The target is the bacterial iron-only hydrogenase system regulator.

Target sequence: METRVALIGILIDDPDAVEKVNQILHQSSRWIVGRMGIPYHARNINIISVVVDAPQDEISRMSGLIGKLSGVTAKIAYAKLPNHEA

Starting minibinder: SLEEELERRAEEIFREHLEQLIEKHARQIEGEEGAEEMRKRVYYILELLLEGVLVVLKPIIKEPEQVDAYFETLREILRKAKEGKIEVELSPPQ

Predicted complex (target, then binder):
Amino acid sequence: METRVALIGILIDDPDAVEKVNQILHQSSRWIVGRMGIPYHARNINIISVVVDAPQDEISRMSGLIGKLSGVTAKIAYAKLPNHEA
Amino acid sequence: SLEEELERRAEEIFREHLEQLIEKHARQIEGEEGAEEMRKRVYYILELLLEGVLVVLKPIIKEPEQVDAYFETLREILRKAKEGKIEVELSPPQ
Repeated sequence: METRVALIGILIDDPDAVEKVNQILHQSSRWIVGRMGIPYHARNINIISVVVDAPQDEISRMSGLIGKLSGVTAKIAYAKLPNHEA
Repeated sequence: SLEEELERRAEEIFREHLEQLIEKHARQIEGEEGAEEMRKRVYYILELLLEGVLVVLKPIIKEPEQVDAYFETLREILRKAKEGKIEVELSPPQ
């Protein structure tokens, strides 16, 4: 199965969900190319940005699990292949 | 528009503060001979990671004055990453 590069933006506004999100990311760690965690204390939110290189069904599975959590918003964008470099 | 301003300001901060961090990470990962290719990969991945931040922040930012709060967040991210206090994990090439 071919893989795709996707970025997943995760906004967490319920602190009880942070550990749950991290557990899902850990289960998918083989697919993660890079991640960045950002506490935004001024608004009591946490932002996690993740770049994955994974089969489509894995991207859908992990984003679905994350997006179903209460207090969590997940948004996905797909990256174009590197051959479109300017 | 607000979206275009955010992306332009983020790229400006990226150039001034993040390039040093990218080169440091690239050298730590590849060593001397692979450093340029690793730098390009790190740059690409960090740009995507920042884009992921923008994707979830856009719906929250409704007023132009909130743009400054966004850039303060980016500066804090860069500062914590430089100090090793923020988790930024990049996988080596396969």

All structures and binding changes described here come from computational prediction, and none is measured.

## Variant 1: V55L

Upon V55L, the complex with the target is predicted to form more readily. In the binder's second helix, V55 reaches only target K75, whereas leucine extends along the same target strand to I76 and A77. The longer aliphatic side chain probably buries more nonpolar surface. V55L enters the running best.

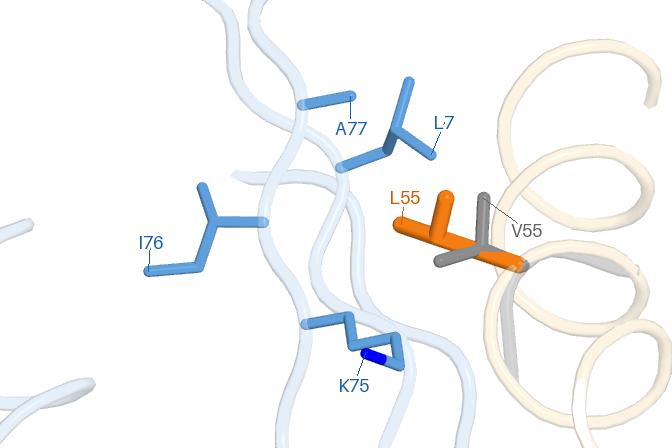
V55L beside target L7, K75, I76 and A77, with the old side chain gray, the new one orange and target residues blue. Throughout, dashed lines are the polar contacts of just the one model drawn; only those that persist from model to model count as bonds in the text.

## Variant 2: L55F

For L55F, the prediction is a probable loss in affinity. Leucine lies against target K75, I76 and A77, but with phenylalanine the binder cannot be placed reliably. A rigid aromatic ring may be too bulky for this spot, and L55 stays.

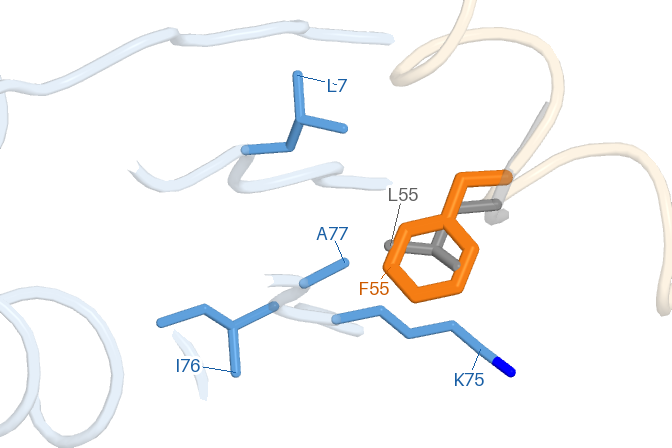
L55F with target L7, K75, I76 and A77.

## Variant 3: I77V

With I77V in place, predicted binding is about the same as for the running best. Both side chains rest against target I38 from the binder's third helix, so the extra carbon of isoleucine seems dispensable. The running best keeps I77.

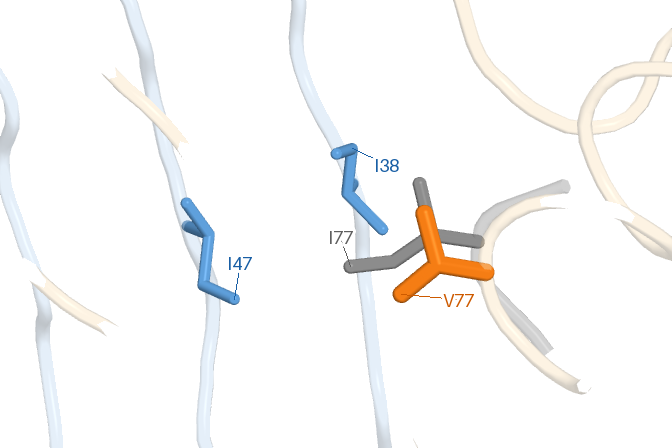
I77V near target I38 and I47.

## Variant 4: S91A

If the binder takes on S91A, its engagement with the target is expected to be enhanced. This loop residue gives up a hydrogen bond to the backbone of target I32, keeps its backbone hydrogen bond with target V33, and sets its methyl group against that valine. Binder Y70 also gains contact with target Y40. A small nonpolar group may suit V33 better than a hydroxyl does. S91A is carried forward.

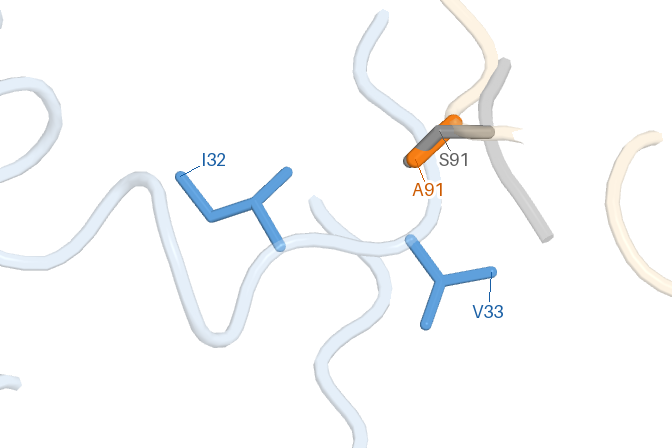
S91A beside target I32 and V33.

## Variant 5: E37Q/L48D/L55S

Relative to the running best, E37Q/L48D/L55S is predicted to bind far worse. No reliable arrangement of the complex emerges. Binder E37 has no lasting contact to lose, but L48 covers target L7, V51 and A79, and L55 covers target K75 and I76. Placing a charge and a hydroxyl against these largely nonpolar surfaces is a plausible cause, although the effects are not separated. The variant is discarded.

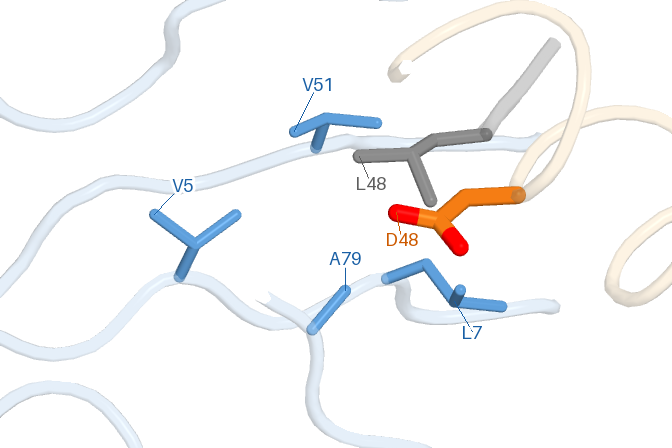
L48D, laid onto the earlier design's pose, with target V5, L7, V51 and A79.

## Variant 6: E87S

Upon E87S, the modelled complex forms about as readily as before. In the binder's strand, glutamate makes no persistent contact in this model, and serine only grazes target R35. Binder Y44 loses contact with target L81. The negative charge appears to add little despite the nearby arginine, and the running best is unchanged.

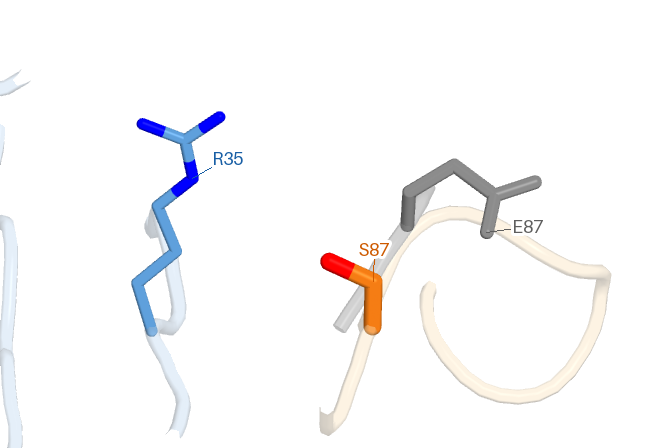
E87S near target R35, with the old binder laid onto the new pose.

## Variant 7: L55V/V56I/I60R

The computed effect of L55V/V56I/I60R is a probable loss in affinity. On the second helix, V55 keeps target K75 but gives up I76, while I56 trades target I10 for T73 and A74. R60 still meets target L11 but lacks the backbone hydrogen bond to target R43. Elsewhere, binder P59 and I86 gain contacts, and Y70 and E89 lose some. Undoing the favorable V55L probably contributes to the decline. The set is not adopted.

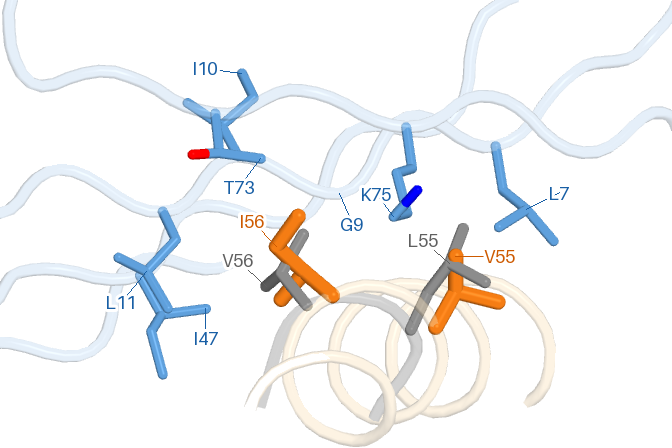
V56I and L55V with target L7, G9, I10, L11, I47, T73 and K75.

## Variant 8: Y44F/L48M/L55R

With Y44F/L48M/L55R in place, predicted binding is weaker than for the running best. Lacking a hydroxyl, F44 loses the hydrogen bond to the backbone of target K80, and it no longer lies against target L81 and P82. M48 keeps the leucine's contacts and adds target V5. R55 only brushes target L7, K75 and A77, and brings a positive charge near the lysine. The changes at 44 and 55 are both plausible causes. All three mutations are dropped.

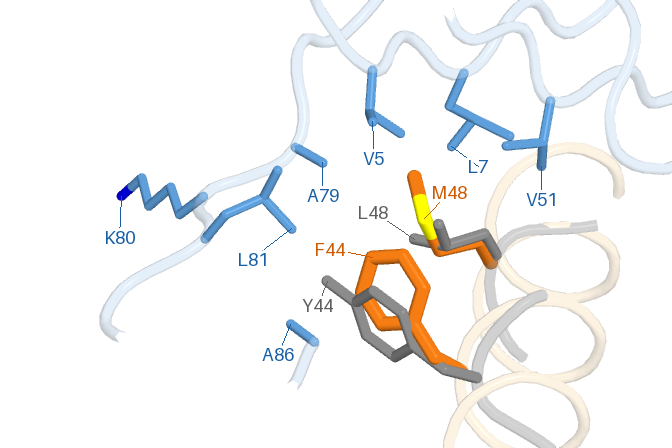
L48M and Y44F with target V5, L7, V51, A79, K80, L81 and A86.

## Variant 9: L49P/L57W/K62R

If the binder takes on L49P/L57W/K62R, its engagement is expected to be severely impaired. The prediction finds no dependable binding mode. Binder L49 normally spans target G34 to M36 and S49 to V51, with a backbone hydrogen bond to S49, whereas L57 only skims target Y40 and I47 and loop residue K62 holds no contact. Proline would remove this anchor and could distort the helix, though the bulky tryptophan may also interfere. The running best stands.

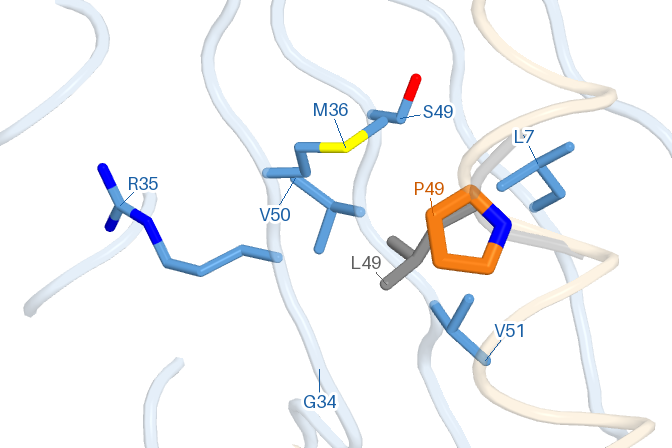
L49P with target L7, G34, R35, M36, S49, V50 and V51.

## Variant 10: I60L

Relative to the running best, I60L is predicted to bind about the same. Leucine preserves the contact with target L11, while the backbone hydrogen bond to target R43 disappears at no evident cost. Either branching pattern seems acceptable at this size, and I60 is retained.

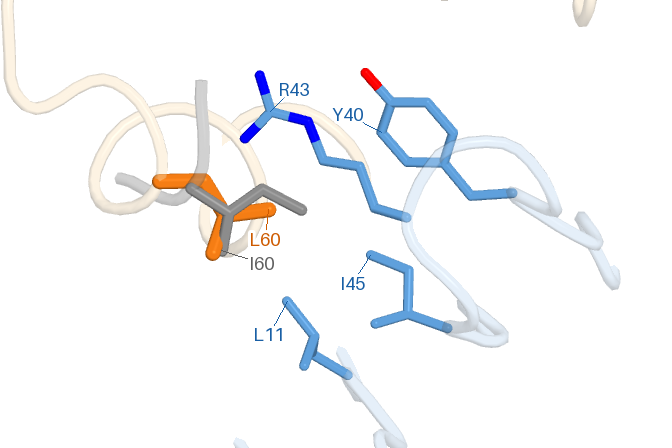
I60L with target L11, Y40, R43 and I45.

## Variant 11: L49V/Q66N/E89M

Upon L49V/Q66N/E89M, the complex is predicted to form less readily. V49 keeps target M36, V51 and the hydrogen bond to S49, but no longer reaches G34, R35 or V50. N66, in the third helix, loses faint contacts with target Y40 and R43, and M89 preserves the strand pairing with target R35. Other contacts shift, including a new salt bridge from binder E72 to target R43. The shortened anchor at 49 is a likely, though untested, cause. The set is left behind.

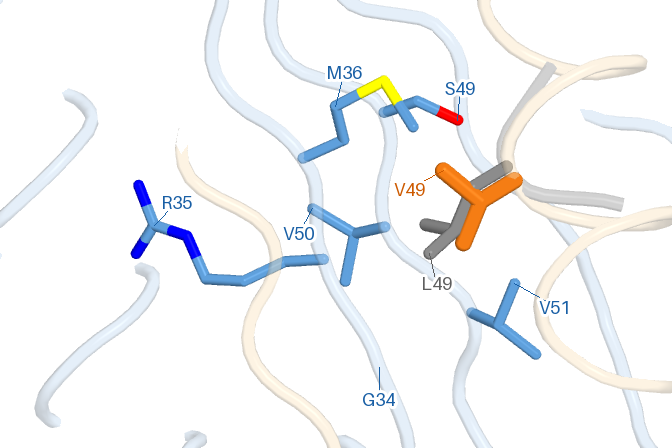
L49V with target G34, R35, M36, S49, V50 and V51.

## Variant 12: L55A

For L55A, the model indicates a probable loss in affinity. Alanine scarcely reaches target K75 and misses I76, while binder Y44 and Y70 lose their contacts with target L81 and Y40, respectively. Together with the valine and phenylalanine results, this suggests that the site needs reach without aromatic bulk. Leucine remains.

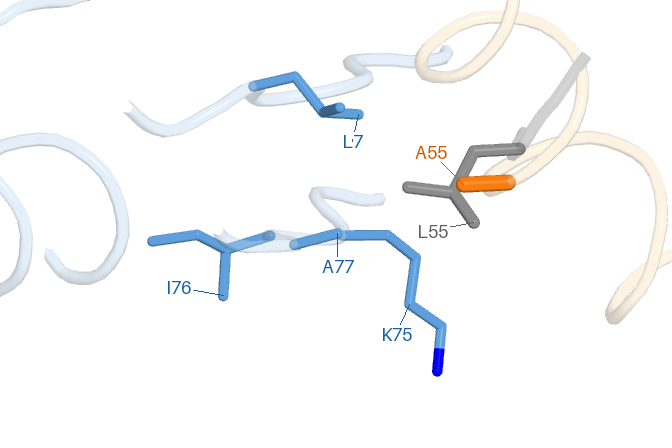
L55A with target L7, K75, I76 and A77.

## Variant 13: I29V/F71A/E87S

With I29V/F71A/E87S in place, predicted binding is stronger than for the running best. Neither loop position 29 nor position 71 in the third helix contacts the target consistently, before or after, and S87 only grazes target R35. Because E87S alone is neutral, the other mutations or the combination may matter, but the contacts do not explain the gain. All three join the running best.

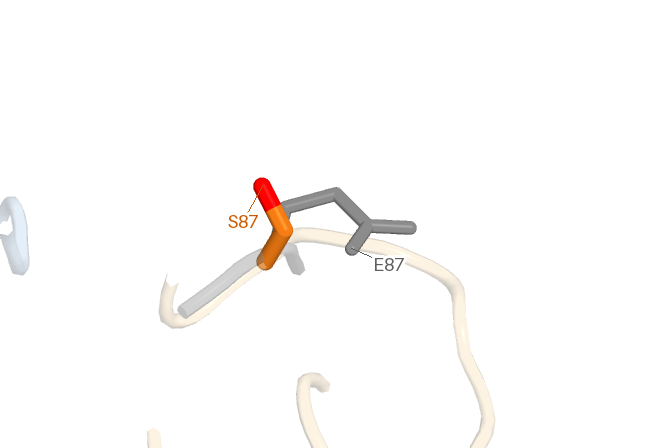
E87S, with no target residue close enough to draw.

## Variant 14: L54A

If the binder takes on L54A, its engagement is expected to be impaired. Neither side chain holds a contact with the target. Binder I77 loses target P39, while binder L50, E76 and I86 gain contacts, so the interface offers no clear explanation. L54 may support the second helix within the binder's own fold, and it is kept.

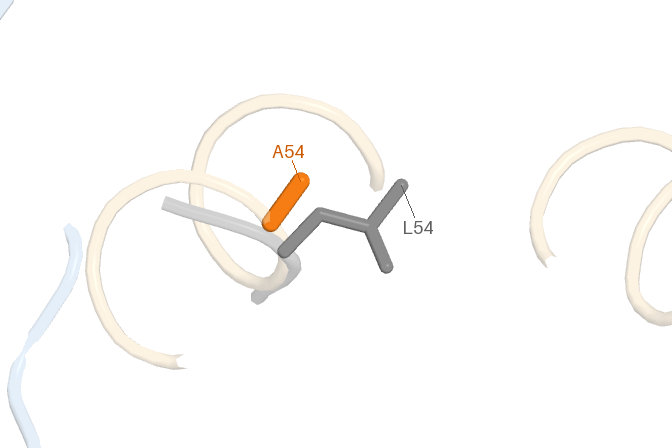
L54A, with no target residue near enough to show.

## Variant 15: K24R

Relative to the running best, K24R is predicted to bind about equally well. The mutation conserves a positive charge on the first helix, where neither residue engages the target. The running best keeps K24.

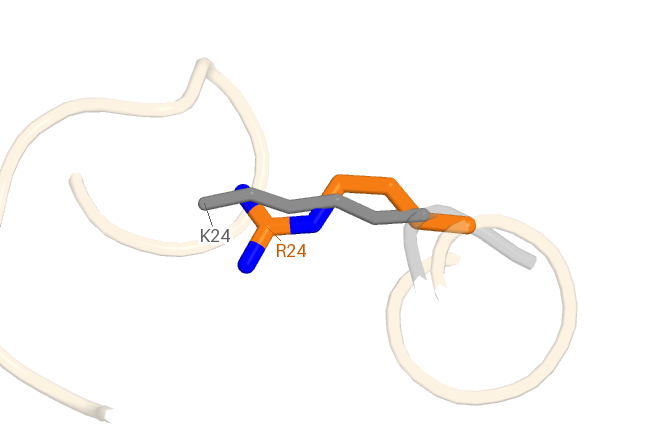
K24R, with no target residue within drawing range.

## Variant 16: Y43K/I45T/V56I

Upon Y43K/I45T/V56I, the modelled complex forms more readily. All three positions lie in the second helix. Position 43 stays off the interface, T45 maintains contact with target V33, and I56 exchanges target I10 for T73 and A74 while keeping G9, L11 and K75. Binder L50 and I86 now meet target M36 and P59 meets target K75, whereas binder V53 and I77 lose target I47 and P39, respectively. Broader coverage by I56 may help, but V56I also appears in the unfavorable variant 7 and is never tested alone. The whole set is carried forward.

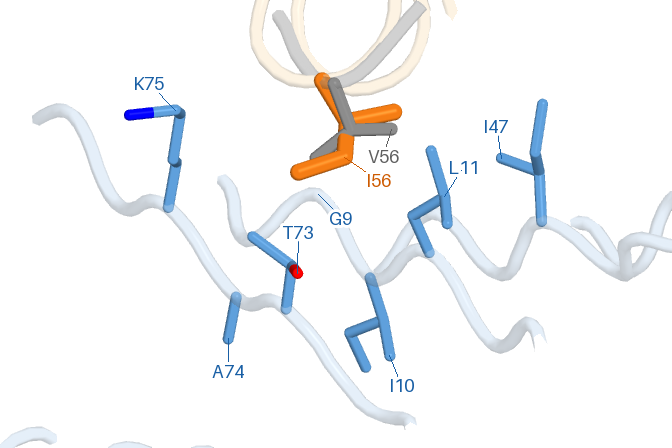
V56I with target G9, I10, L11, I47, T73, A74 and K75.

## Variant 17: I60V

The prediction for I60V is a probable loss in affinity. I60 now has only marginal contact with target L11 and R43, and valine reaches neither consistently. Since leucine is tolerated earlier, side-chain size may matter more here than branching. I60 stays.

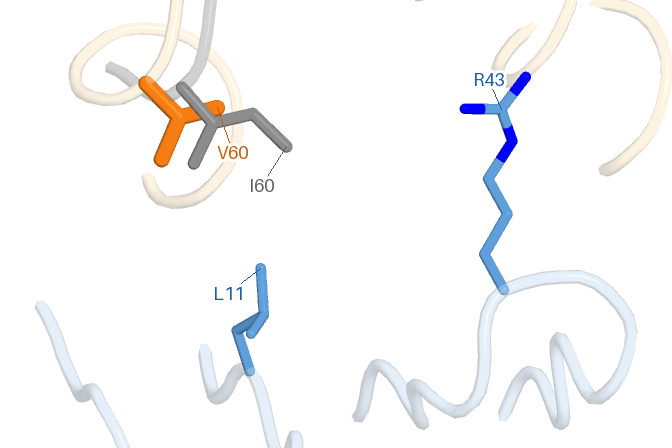
I60V near target L11 and R43.

## Variant 18: L21I/Q28S/V67I

With L21I/Q28S/V67I in place, predicted binding is weaker than for the running best. These positions, in the first helix, a loop and the third helix, make no lasting target contact in either form. Binder Y70 gains target Y40 and binder L50 loses target M36, which leaves the decline largely unexplained. The mutations are not kept.

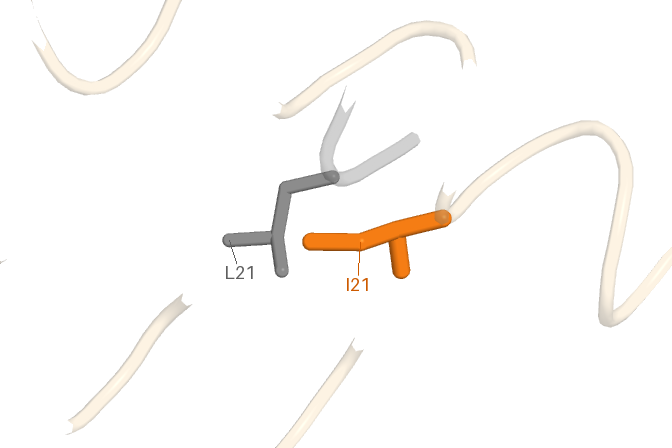
L21I, with no target residue close enough to appear.

## Variant 19: L48Y

If the binder takes on L48Y, its engagement is expected to be impaired. Tyrosine retains target L7 and V51 and adds V5 and A79, so wider contact does not ensure a better fit. Its rigid ring and polar hydroxyl may suit this aliphatic patch less well than leucine, which is retained.

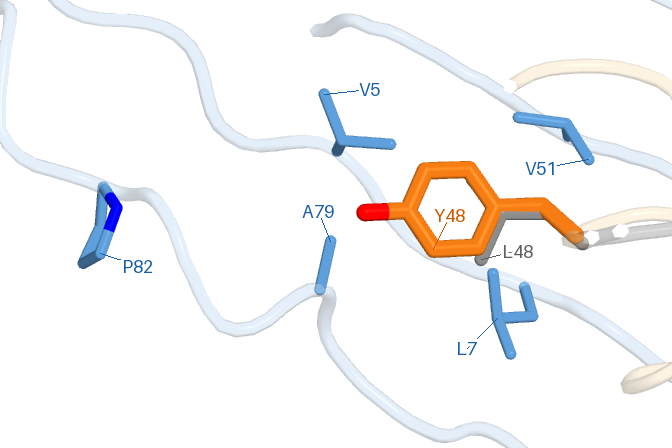
L48Y with target V5, L7, V51, A79 and P82.

## Final design and target preferences

The best design is variant 16, carrying I29V/Y43K/I45T/V55L/V56I/F71A/E87S/S91A. It has a confidently modelled interface and is predicted to bind far better than the starting minibinder.

Final sequence: SLEEELERRAEEIFREHLEQLIEKHARQVEGEEGAEEMRKRVKYTLELLLEGVLLILKPIIKEPEQVDAYAETLREILRKAKEGKISVELAPPQ

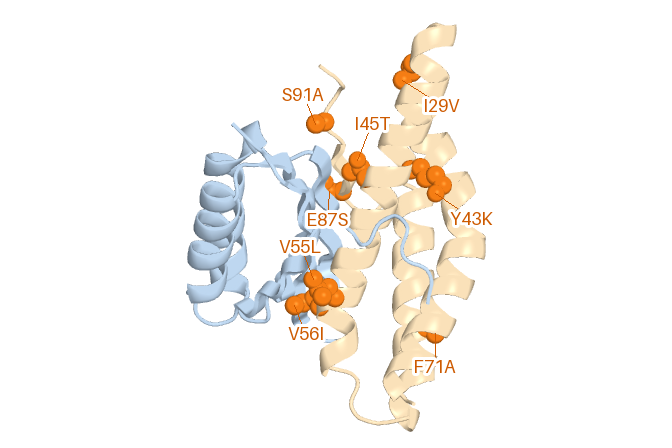
The final complex, with the target pale blue, the binder pale orange and side chains that differ from the start as orange spheres.

The predictions favor a helix that lays medium-sized aliphatic side chains across the target's strands. Binder L48 covers target L7 and V51, L49 spans target G34 to M36 and S49 to V51, and I56 lies over target G9, L11 and T73 to K75. The clearest preference is for leucine at 55, against target K75 and I76, where it outperforms alanine, valine and phenylalanine. Position 60 favors isoleucine or leucine over valine, while position 77 accepts isoleucine or valine against target I38.

A second element of the modelled interface is the backbone pairing of binder S87, E89 and A91 with target G37, R35 and V33. It is flanked by binder I86 and V88 against target M36, and alanine is favored over serine at 91. Binder T73 adds a hydrogen bond to target Y40.

The predictions disfavor aromatic rings at 48 and 55 and trimming L54, even though it lies off the interface. Charged or polar residues at 48 and 55, and proline or valine at 49, also look best avoided, although that evidence comes only from combined mutations.